Designing a minibinder against a Desulfotomaculum nigrificans helix-turn-helix protein

This site poses a problem of mixed chemistry. Its helices present a broad patch of leucine, isoleucine and phenylalanine, with acidic and basic side chains around the rim. A binder has to cover the oily surface closely while finding partners for the charges at its edge. The target is a helix-turn-helix, type 11 domain-containing protein from Desulfotomaculum nigrificans, possibly a single domain of it, and the binder is a 90-residue minibinder with three helices.

Target sequence: MKHNHALNLARLLQALKDSTSVGGITLQQLVDICGVSKRQVYRYLRELEQMGIEIERPRVRAGRKKSTGCYRLNPYQVEDFLTETMLLMFFNELIINYQQYKKQVLFLKEFIIHFLAMRHGLIYQNGETTSFGDIT

Starting binder: MSEREEQKEELRELAEIIEDELEYGEGLTDSDQSILELLALLVLYLLGVIEIAEENGDGEVSDEEAEEYKEEYLEIYRERRRRRRRRRAQ

The two are predicted to dock like this:
Amino acid sequence: MKHNHALNLARLLQALKDSTSVGGITLQQLVDICGVSKRQVYRYLRELEQMGIEIERPRVRAGRKKSTGCYRLNPYQVEDFLTETMLLMFFNELIINYQQYKKQVLFLKEFIIHFLAMRHGLIYQNGETTSFGDIT
Amino acid sequence: MSEREEQKEELRELAEIIEDELEYGEGLTDSDQSILELLALLVLYLLGVIEIAEENGDGEVSDEEAEEYKEEYLEIYRERRRRRRRRRAQ
């Protein structure tokens, strides 16, 4: 039990959701967020697509490396469907791994704080919050 | 305080925060409300699992107990989602 399959799927989906408004996210950025190999990120992307999440993959052109383009969510996909799907995936993994509930409580706490911070115009990072648009 | 009591206290605090946002939050979209309701159910599920483990006396929850408890909460969520979608379609 050394890697967090459900948590990494949730992190990956959140990263896609957060980055779509700014043009998407690269494969290397997804690798860095999940702390896994590129092969494992491709597996996660396929799992999300099998759940009905539409992911726009970067197109490969002659002379370009596949890993330099950006992944995006379909802009017409309803946001509540994406978040509900993520939480339902987490529900299912939580049942299977109930003895790991410490990690799942921590993830849930971080998700709740992040979600509430975004609703209130705050930025949550490293266990701390700051106001959006703060001027120093 | 035991590790389980700390986890229960943290989960109760999270549930209170979510309930406050559901009751007093401004600008709640249908998406926000759906997410907050699902988070509340997940918190309540985790509390229930911990309490079942305490009642069993060995700190364990069987897979059958966990699955039955999960399905109860998921059905509540699915019913609420159906009602919201029906209202939007009108």

All structures and outcomes here are computed, and none comes from an assay. At the start, binder helix 2 lies along the hydrophobic patch, helix 1 meets the target between Y101 and H120, and helix 3 reaches target D80, E84 and F91. Each mutant is built from the best design so far, the incumbent, and compared with it. Substitutions are always in the binder.

1. With V to L at position 49, in helix 2, the mutant scores above the starting design. V49 has no consistent partner, whereas the longer leucine reaches target I96. The added hydrophobic contact probably outweighs the loss of a salt bridge between binder R84 and target E84. L49 is carried forward.

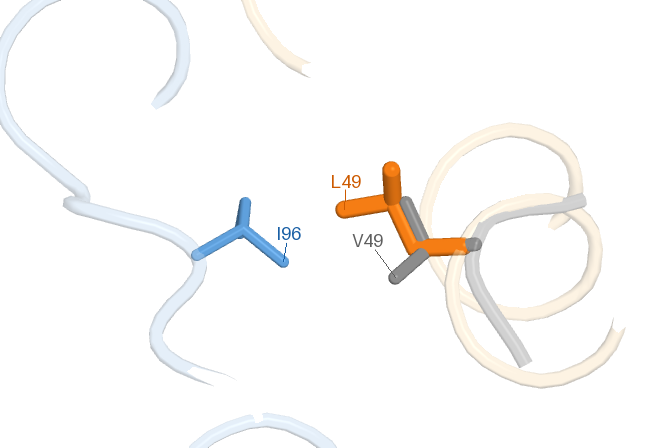
V to L at position 49 beside target I96, with the old side chain in gray, the new one in orange and target residues in blue. Dashes in these pictures mark polar contacts in a single prediction; the text follows the consensus of the predictions, so the two can differ.

2. V to H at position 43, in helix 2, is disfavored by the calculation. The valine only grazes target L108 and I112, and with histidine the binder cannot be placed reliably. A larger, polar ring may fit poorly here in this version of the binder.

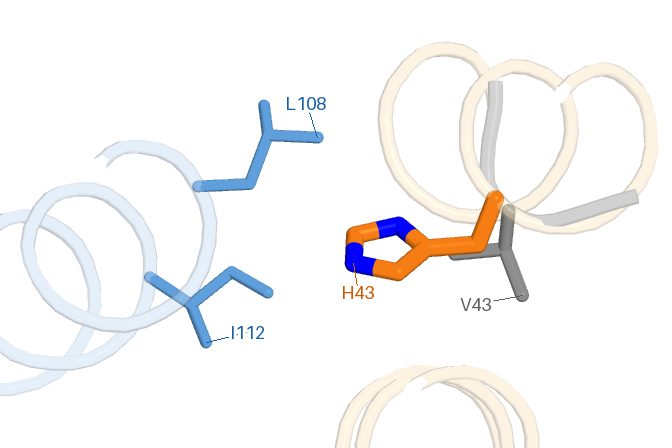
V to H at position 43, with target L108 and I112.

3. The mutant with L to Y at position 46, in helix 2, is expected to be a weaker binder. L46 rests against target Q104 and L108. The tyrosine mutant has no dependable docked structure, so it is only an inference that the bulky ring and its hydroxyl do not suit this space.

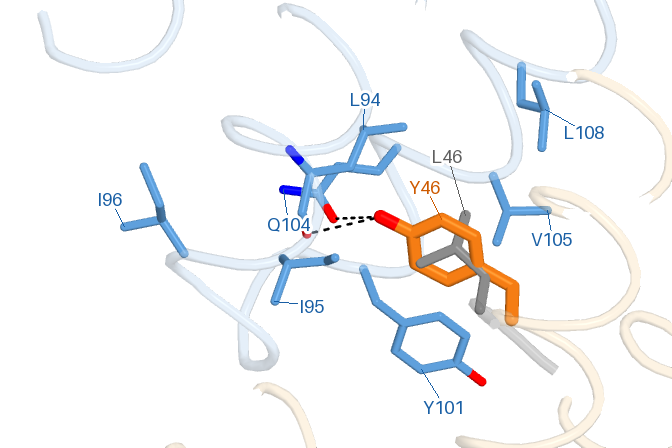
L to Y at position 46, with target residues including L94, Q104, V105 and L108.

4. Pairing L to Q at position 38 with E to M at position 60 underperforms in silico. L38, in helix 2, lies against target L87, L88 and F91, while E60, in a loop, just brushes target Y98. The mutant's placement is uncertain. An amide facing the oily patch is a plausible cause, but the two substitutions are not tested apart.

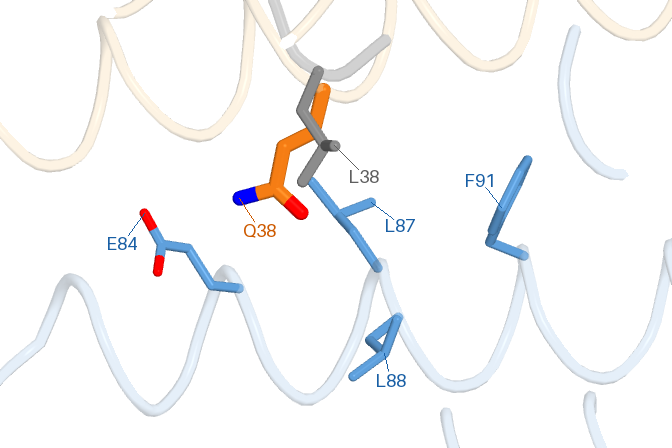
L to Q at position 38, with target E84, L87, L88 and F91.

5. S to K at position 34, in helix 2, comes out behind in the prediction. The serine hydrogen-bonds to target E84. Lysine might seem a natural partner for that acid, yet no trustworthy complex emerges. Its long chain may not fit where the short hydroxyl does.

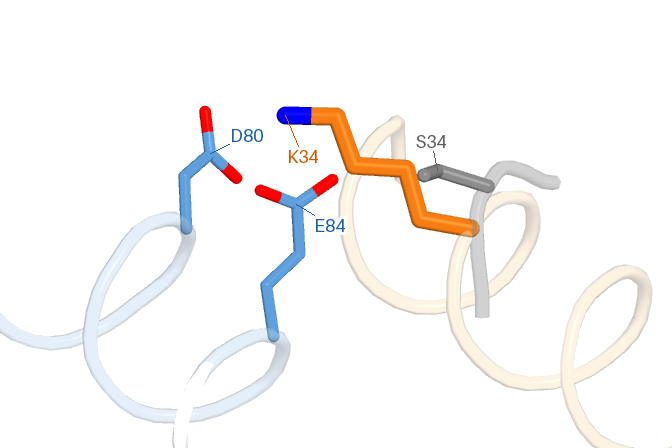
S to K at position 34, with target D80 and E84.

6. With L to P at position 14, in helix 1, the mutant scores below the incumbent. Leucine touches target K109 and I112, and proline retains only K109. Binder L38 also loses target F91. Proline has less reach and lacks the backbone NH that a helix needs, and both probably count against it.

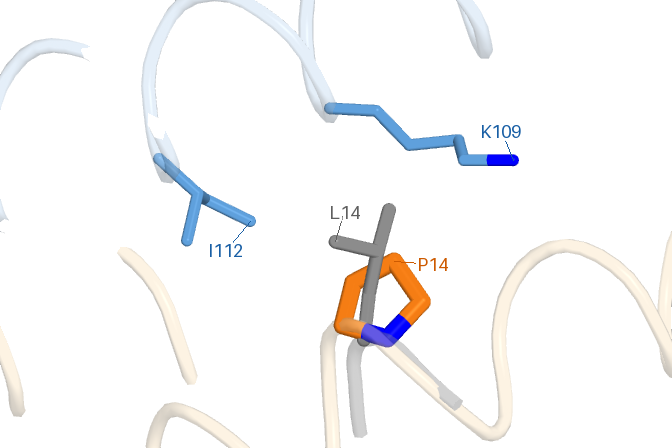
L to P at position 14, with target K109 and I112.

7. Y to F at position 45, in helix 2, is favored by the calculation. In the incumbent the tyrosine contacts only target F91, while phenylalanine contacts F91, L94 and I95. The binder shifts, bringing its L41 onto target L87 and its L49 onto target L94 and I95, although positions 35, 38 and 39 give up contacts. Removing the hydroxyl probably lets the ring settle among nonpolar neighbors. This mutant becomes the incumbent.

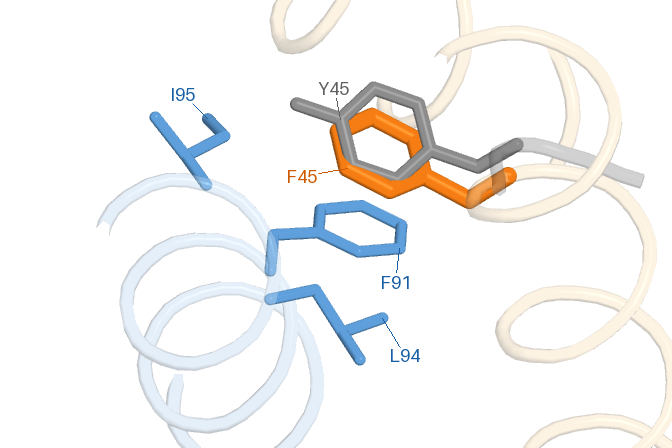
Y to F at position 45, with target F91, L94 and I95 and the old binder overlaid on the new pose.

8. The mutant combining R to L at position 4 and G to E at position 27 is expected to be a weaker binder. R4, in helix 1, leans on target Y101, whereas leucine only skims Y101 and K102. Loop position 27 stays at the fringe of target R119, and the glutamate forms no salt bridge. The binder moves, and its Q7 loses target Y101 and K102. A looser end of helix 1 may be the cost, though neither substitution is isolated.

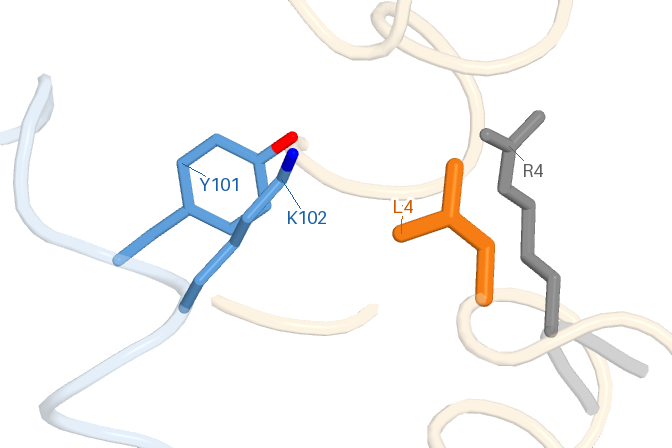
R to L at position 4, with target Y101 and K102 and the old binder overlaid on the new pose.

9. F to L at position 45 comes out far behind in the prediction. Leucine keeps target F91 and L94 but misses I95, and binder L41 loses target L87. Together with the tyrosine result, this suggests that the position needs both the breadth of an aromatic ring and a wholly nonpolar side chain.

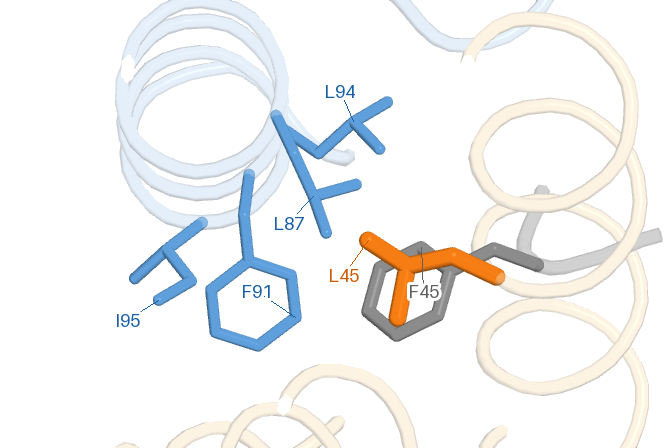
F to L at position 45, with target L87, F91, L94 and I95.

10. With L to R at position 41, in helix 2, the mutant scores far below the incumbent. The leucine lies against target L87, but arginine finds no lasting partner. Farther along the helix, binder L49 loses target L94 and I95, and binder A53 loses target Y98. A charge beside the hydrophobic patch seems to unsettle this whole stretch.

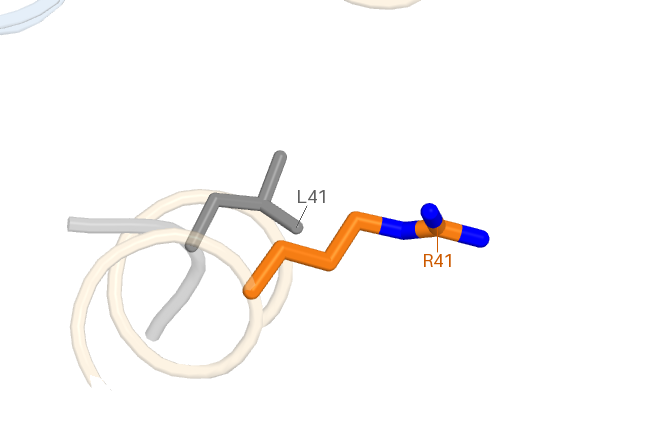
L to R at position 41, with the old binder overlaid on the new pose and no target residue near enough to draw.

11. Three helix 2 substitutions, D to I at position 32, L to Q at position 46 and L to M at position 49, together underperform in silico. I32 still touches target R119 but loses the aspartate's salt bridge to it and the contact with target F115. Q46 trades leucine's packing against target Q104, V105 and L108 for contact with L94 and a hydrogen bond to the V105 backbone. M49 keeps target I95 and Y98 but drops L94. Any of these losses could contribute.

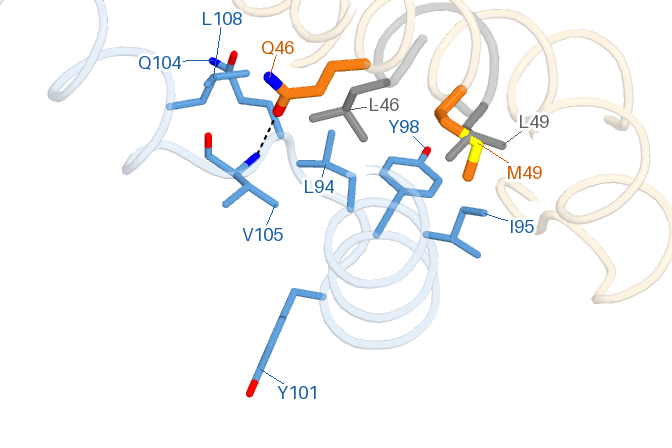
L to Q at position 46 and L to M at position 49, with target residues including L94, I95, Y98, V105 and L108.

12. The calculation disfavors A to Q at position 66, in helix 3. Alanine sits snugly against target I95, which glutamine hardly reaches despite its length. Binder L41 loses target L87, and binder L49 loses target L94. A small methyl group probably allows a closer approach.

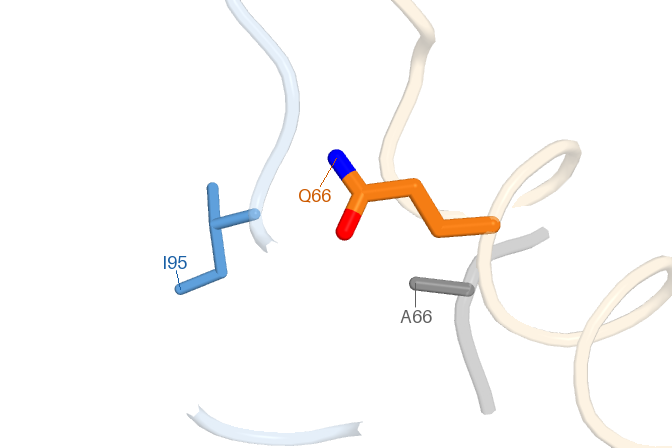
A to Q at position 66, with target I95.

13. With Q to A at position 7, in helix 1, the mutant scores about level with the incumbent. Glutamine contacts target Y101, K102 and V105, and alanine only Y101. Salt bridges to target K102 and K109 disappear while new contacts form with target Y98 and Y101, so gains and losses may cancel. The substitution is not adopted.

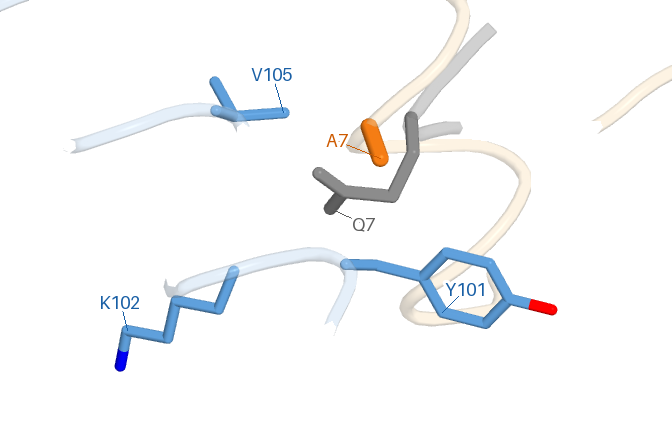
Q to A at position 7, with target Y101, K102 and V105.

14. E to Q at position 21, L to Q at position 74 and R to Q at position 81 together come out roughly even in the prediction. In helix 1, Q21 keeps the hydrogen bond to target H120 but loses the L116 contact and the R119 salt bridge. In helix 3, position 74 moves from target L88 to I95, and Q81 gives up salt bridges to target D80 and E84. The binder shifts and helix 1 gains contacts with target Y124, which may compensate. The incumbent stays.

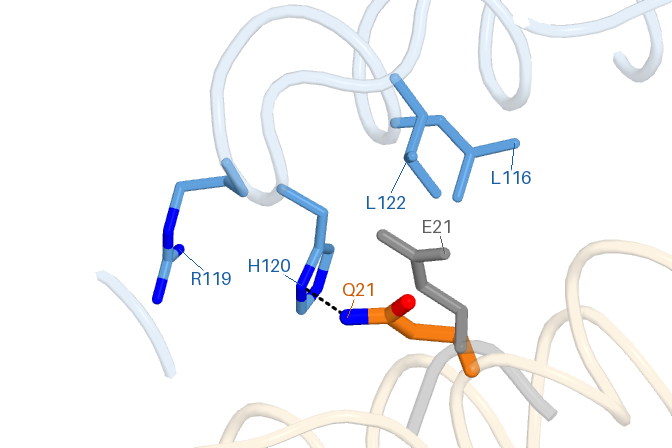
E to Q at position 21, with target L116, R119, H120 and L122.

15. Combining Q to A at position 7 with V to H at position 43 outperforms the incumbent in silico. A7 only grazes target Y101 and V105, and H43 has no consistent partner in place of valine's faint contacts with target L108 and I112. Elsewhere, binder I35 gains target M86 and binder L41 gains target F91, while binder D32 nears the like charge of target D18. The local contacts do not explain the gain. A7 alone is neutral and H43 alone is disfavored in an earlier incumbent, so the effect appears to depend on context. Both are carried forward.

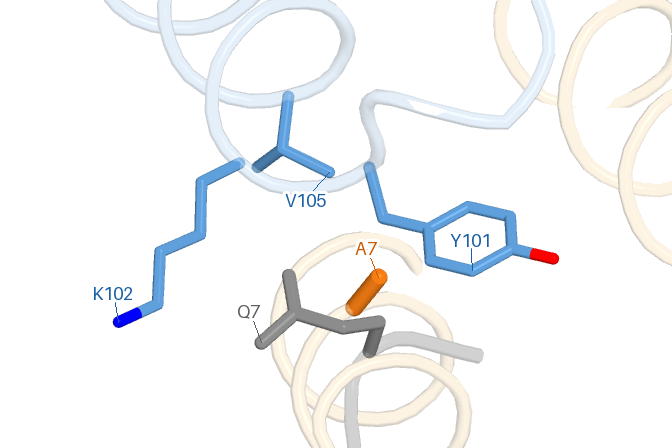
Q to A at position 7, with target Y101, K102 and V105.

16. The mutant with I to T at position 35, L to M at position 38 and L to A at position 42, all in helix 2, is expected to be a stronger binder. Where I35 touches target M86 and F115, T35 hydrogen-bonds to target Q14 and lies against F111 and F115, a sensible use of its hydroxyl and methyl groups. M38 keeps target M86, L87 and F90 and adds T83. A42 retains only target F90, giving up L87, F91 and L108, while binder L39 gains F90. The smaller residue may let the helix sit closer, but credit belongs to the set, and all three are kept.

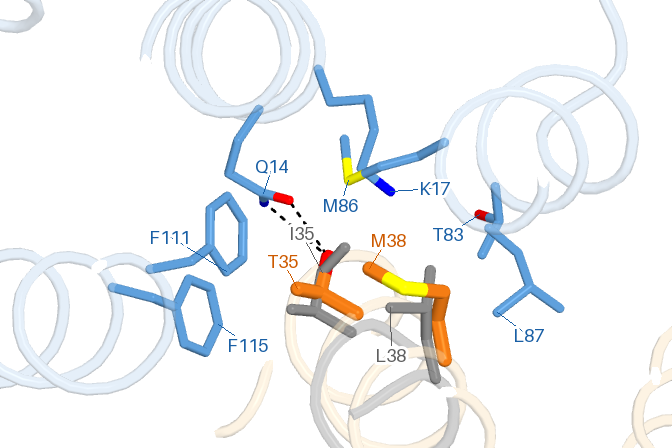
I to T at position 35 and L to M at position 38, with target residues including Q14, T83, M86, L87, F111 and F115.

17. With R to Y at position 4, D to E at position 30 and T to I at position 35, the mutant scores far below the incumbent. Y4 still touches target Y101 but lacks arginine's hydrogen bond. Position 30, in helix 2, has no regular partner either way. I35 returns to target M86 and F115, losing F111 and the hydrogen bond to Q14. Binder E21 and E26 also lose their polar links to target R119. This fits a useful role for T35 without isolating it.

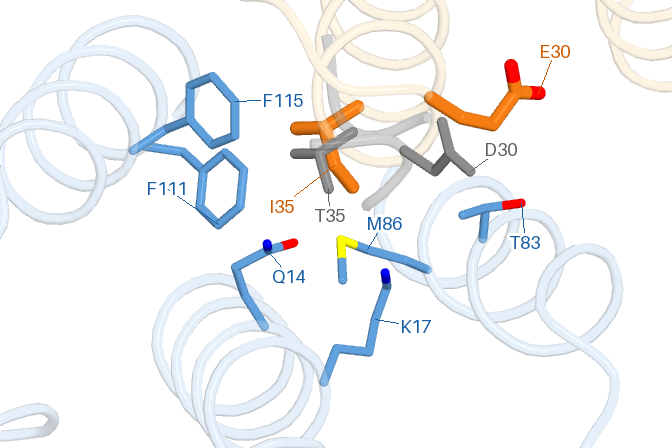
T to I at position 35 and D to E at position 30, with target residues including Q14, K17, M86, F111 and F115.

The best design overall is mutant 16, which scores far above the start and has a confidently predicted interface. It differs from the start at A7, T35, M38, A42, H43, F45 and L49.

Final binder: MSEREEAKEELRELAEIIEDELEYGEGLTDSDQSTLEMLALAHLFLLGLIEIAEENGDGEVSDEEAEEYKEEYLEIYRERRRRRRRRRAQ

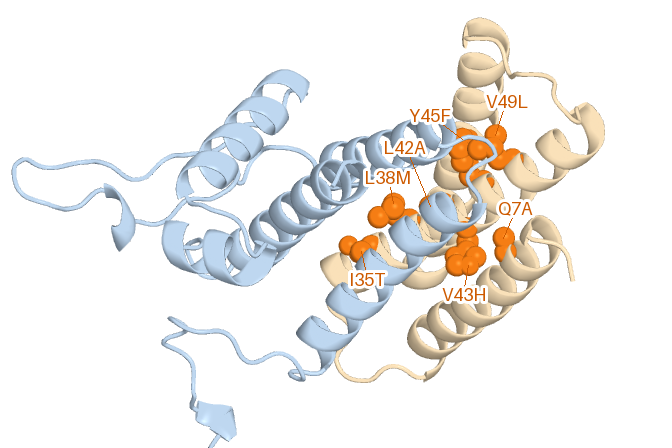
The whole final complex, with the target in pale blue, the binder in pale orange and side chains that differ from the start as orange spheres.

For this target, the predictions favor a largely nonpolar helix 2 laid across the hydrophobic patch. The clearest preferences are phenylalanine at binder position 45, against target F91, L94 and I95, with leucine at 41 against target L87 and at 49 against target L94 and I95. Leucine also suits position 46, near target L108, and position 14 in helix 1, while helix 3 does well with a small alanine at 66. T35, M38 and A42 are favored as a group, offering a hydrogen bond to target Q14 and packing around F90. A7 and H43 are supported only as a pair.

At the rim, the favored model matches charges: binder E21 and D32 meet target R119, binder E10 meets target K109, and helix 3 arginines meet target D80 and E84. Some of these bridges can be traded for other contacts at little predicted cost. The calculations argue against a charge at 41, proline at 14, lysine at 34, glutamine at 66, tyrosine at 46, and either a hydroxyl-bearing ring or a leucine at 45.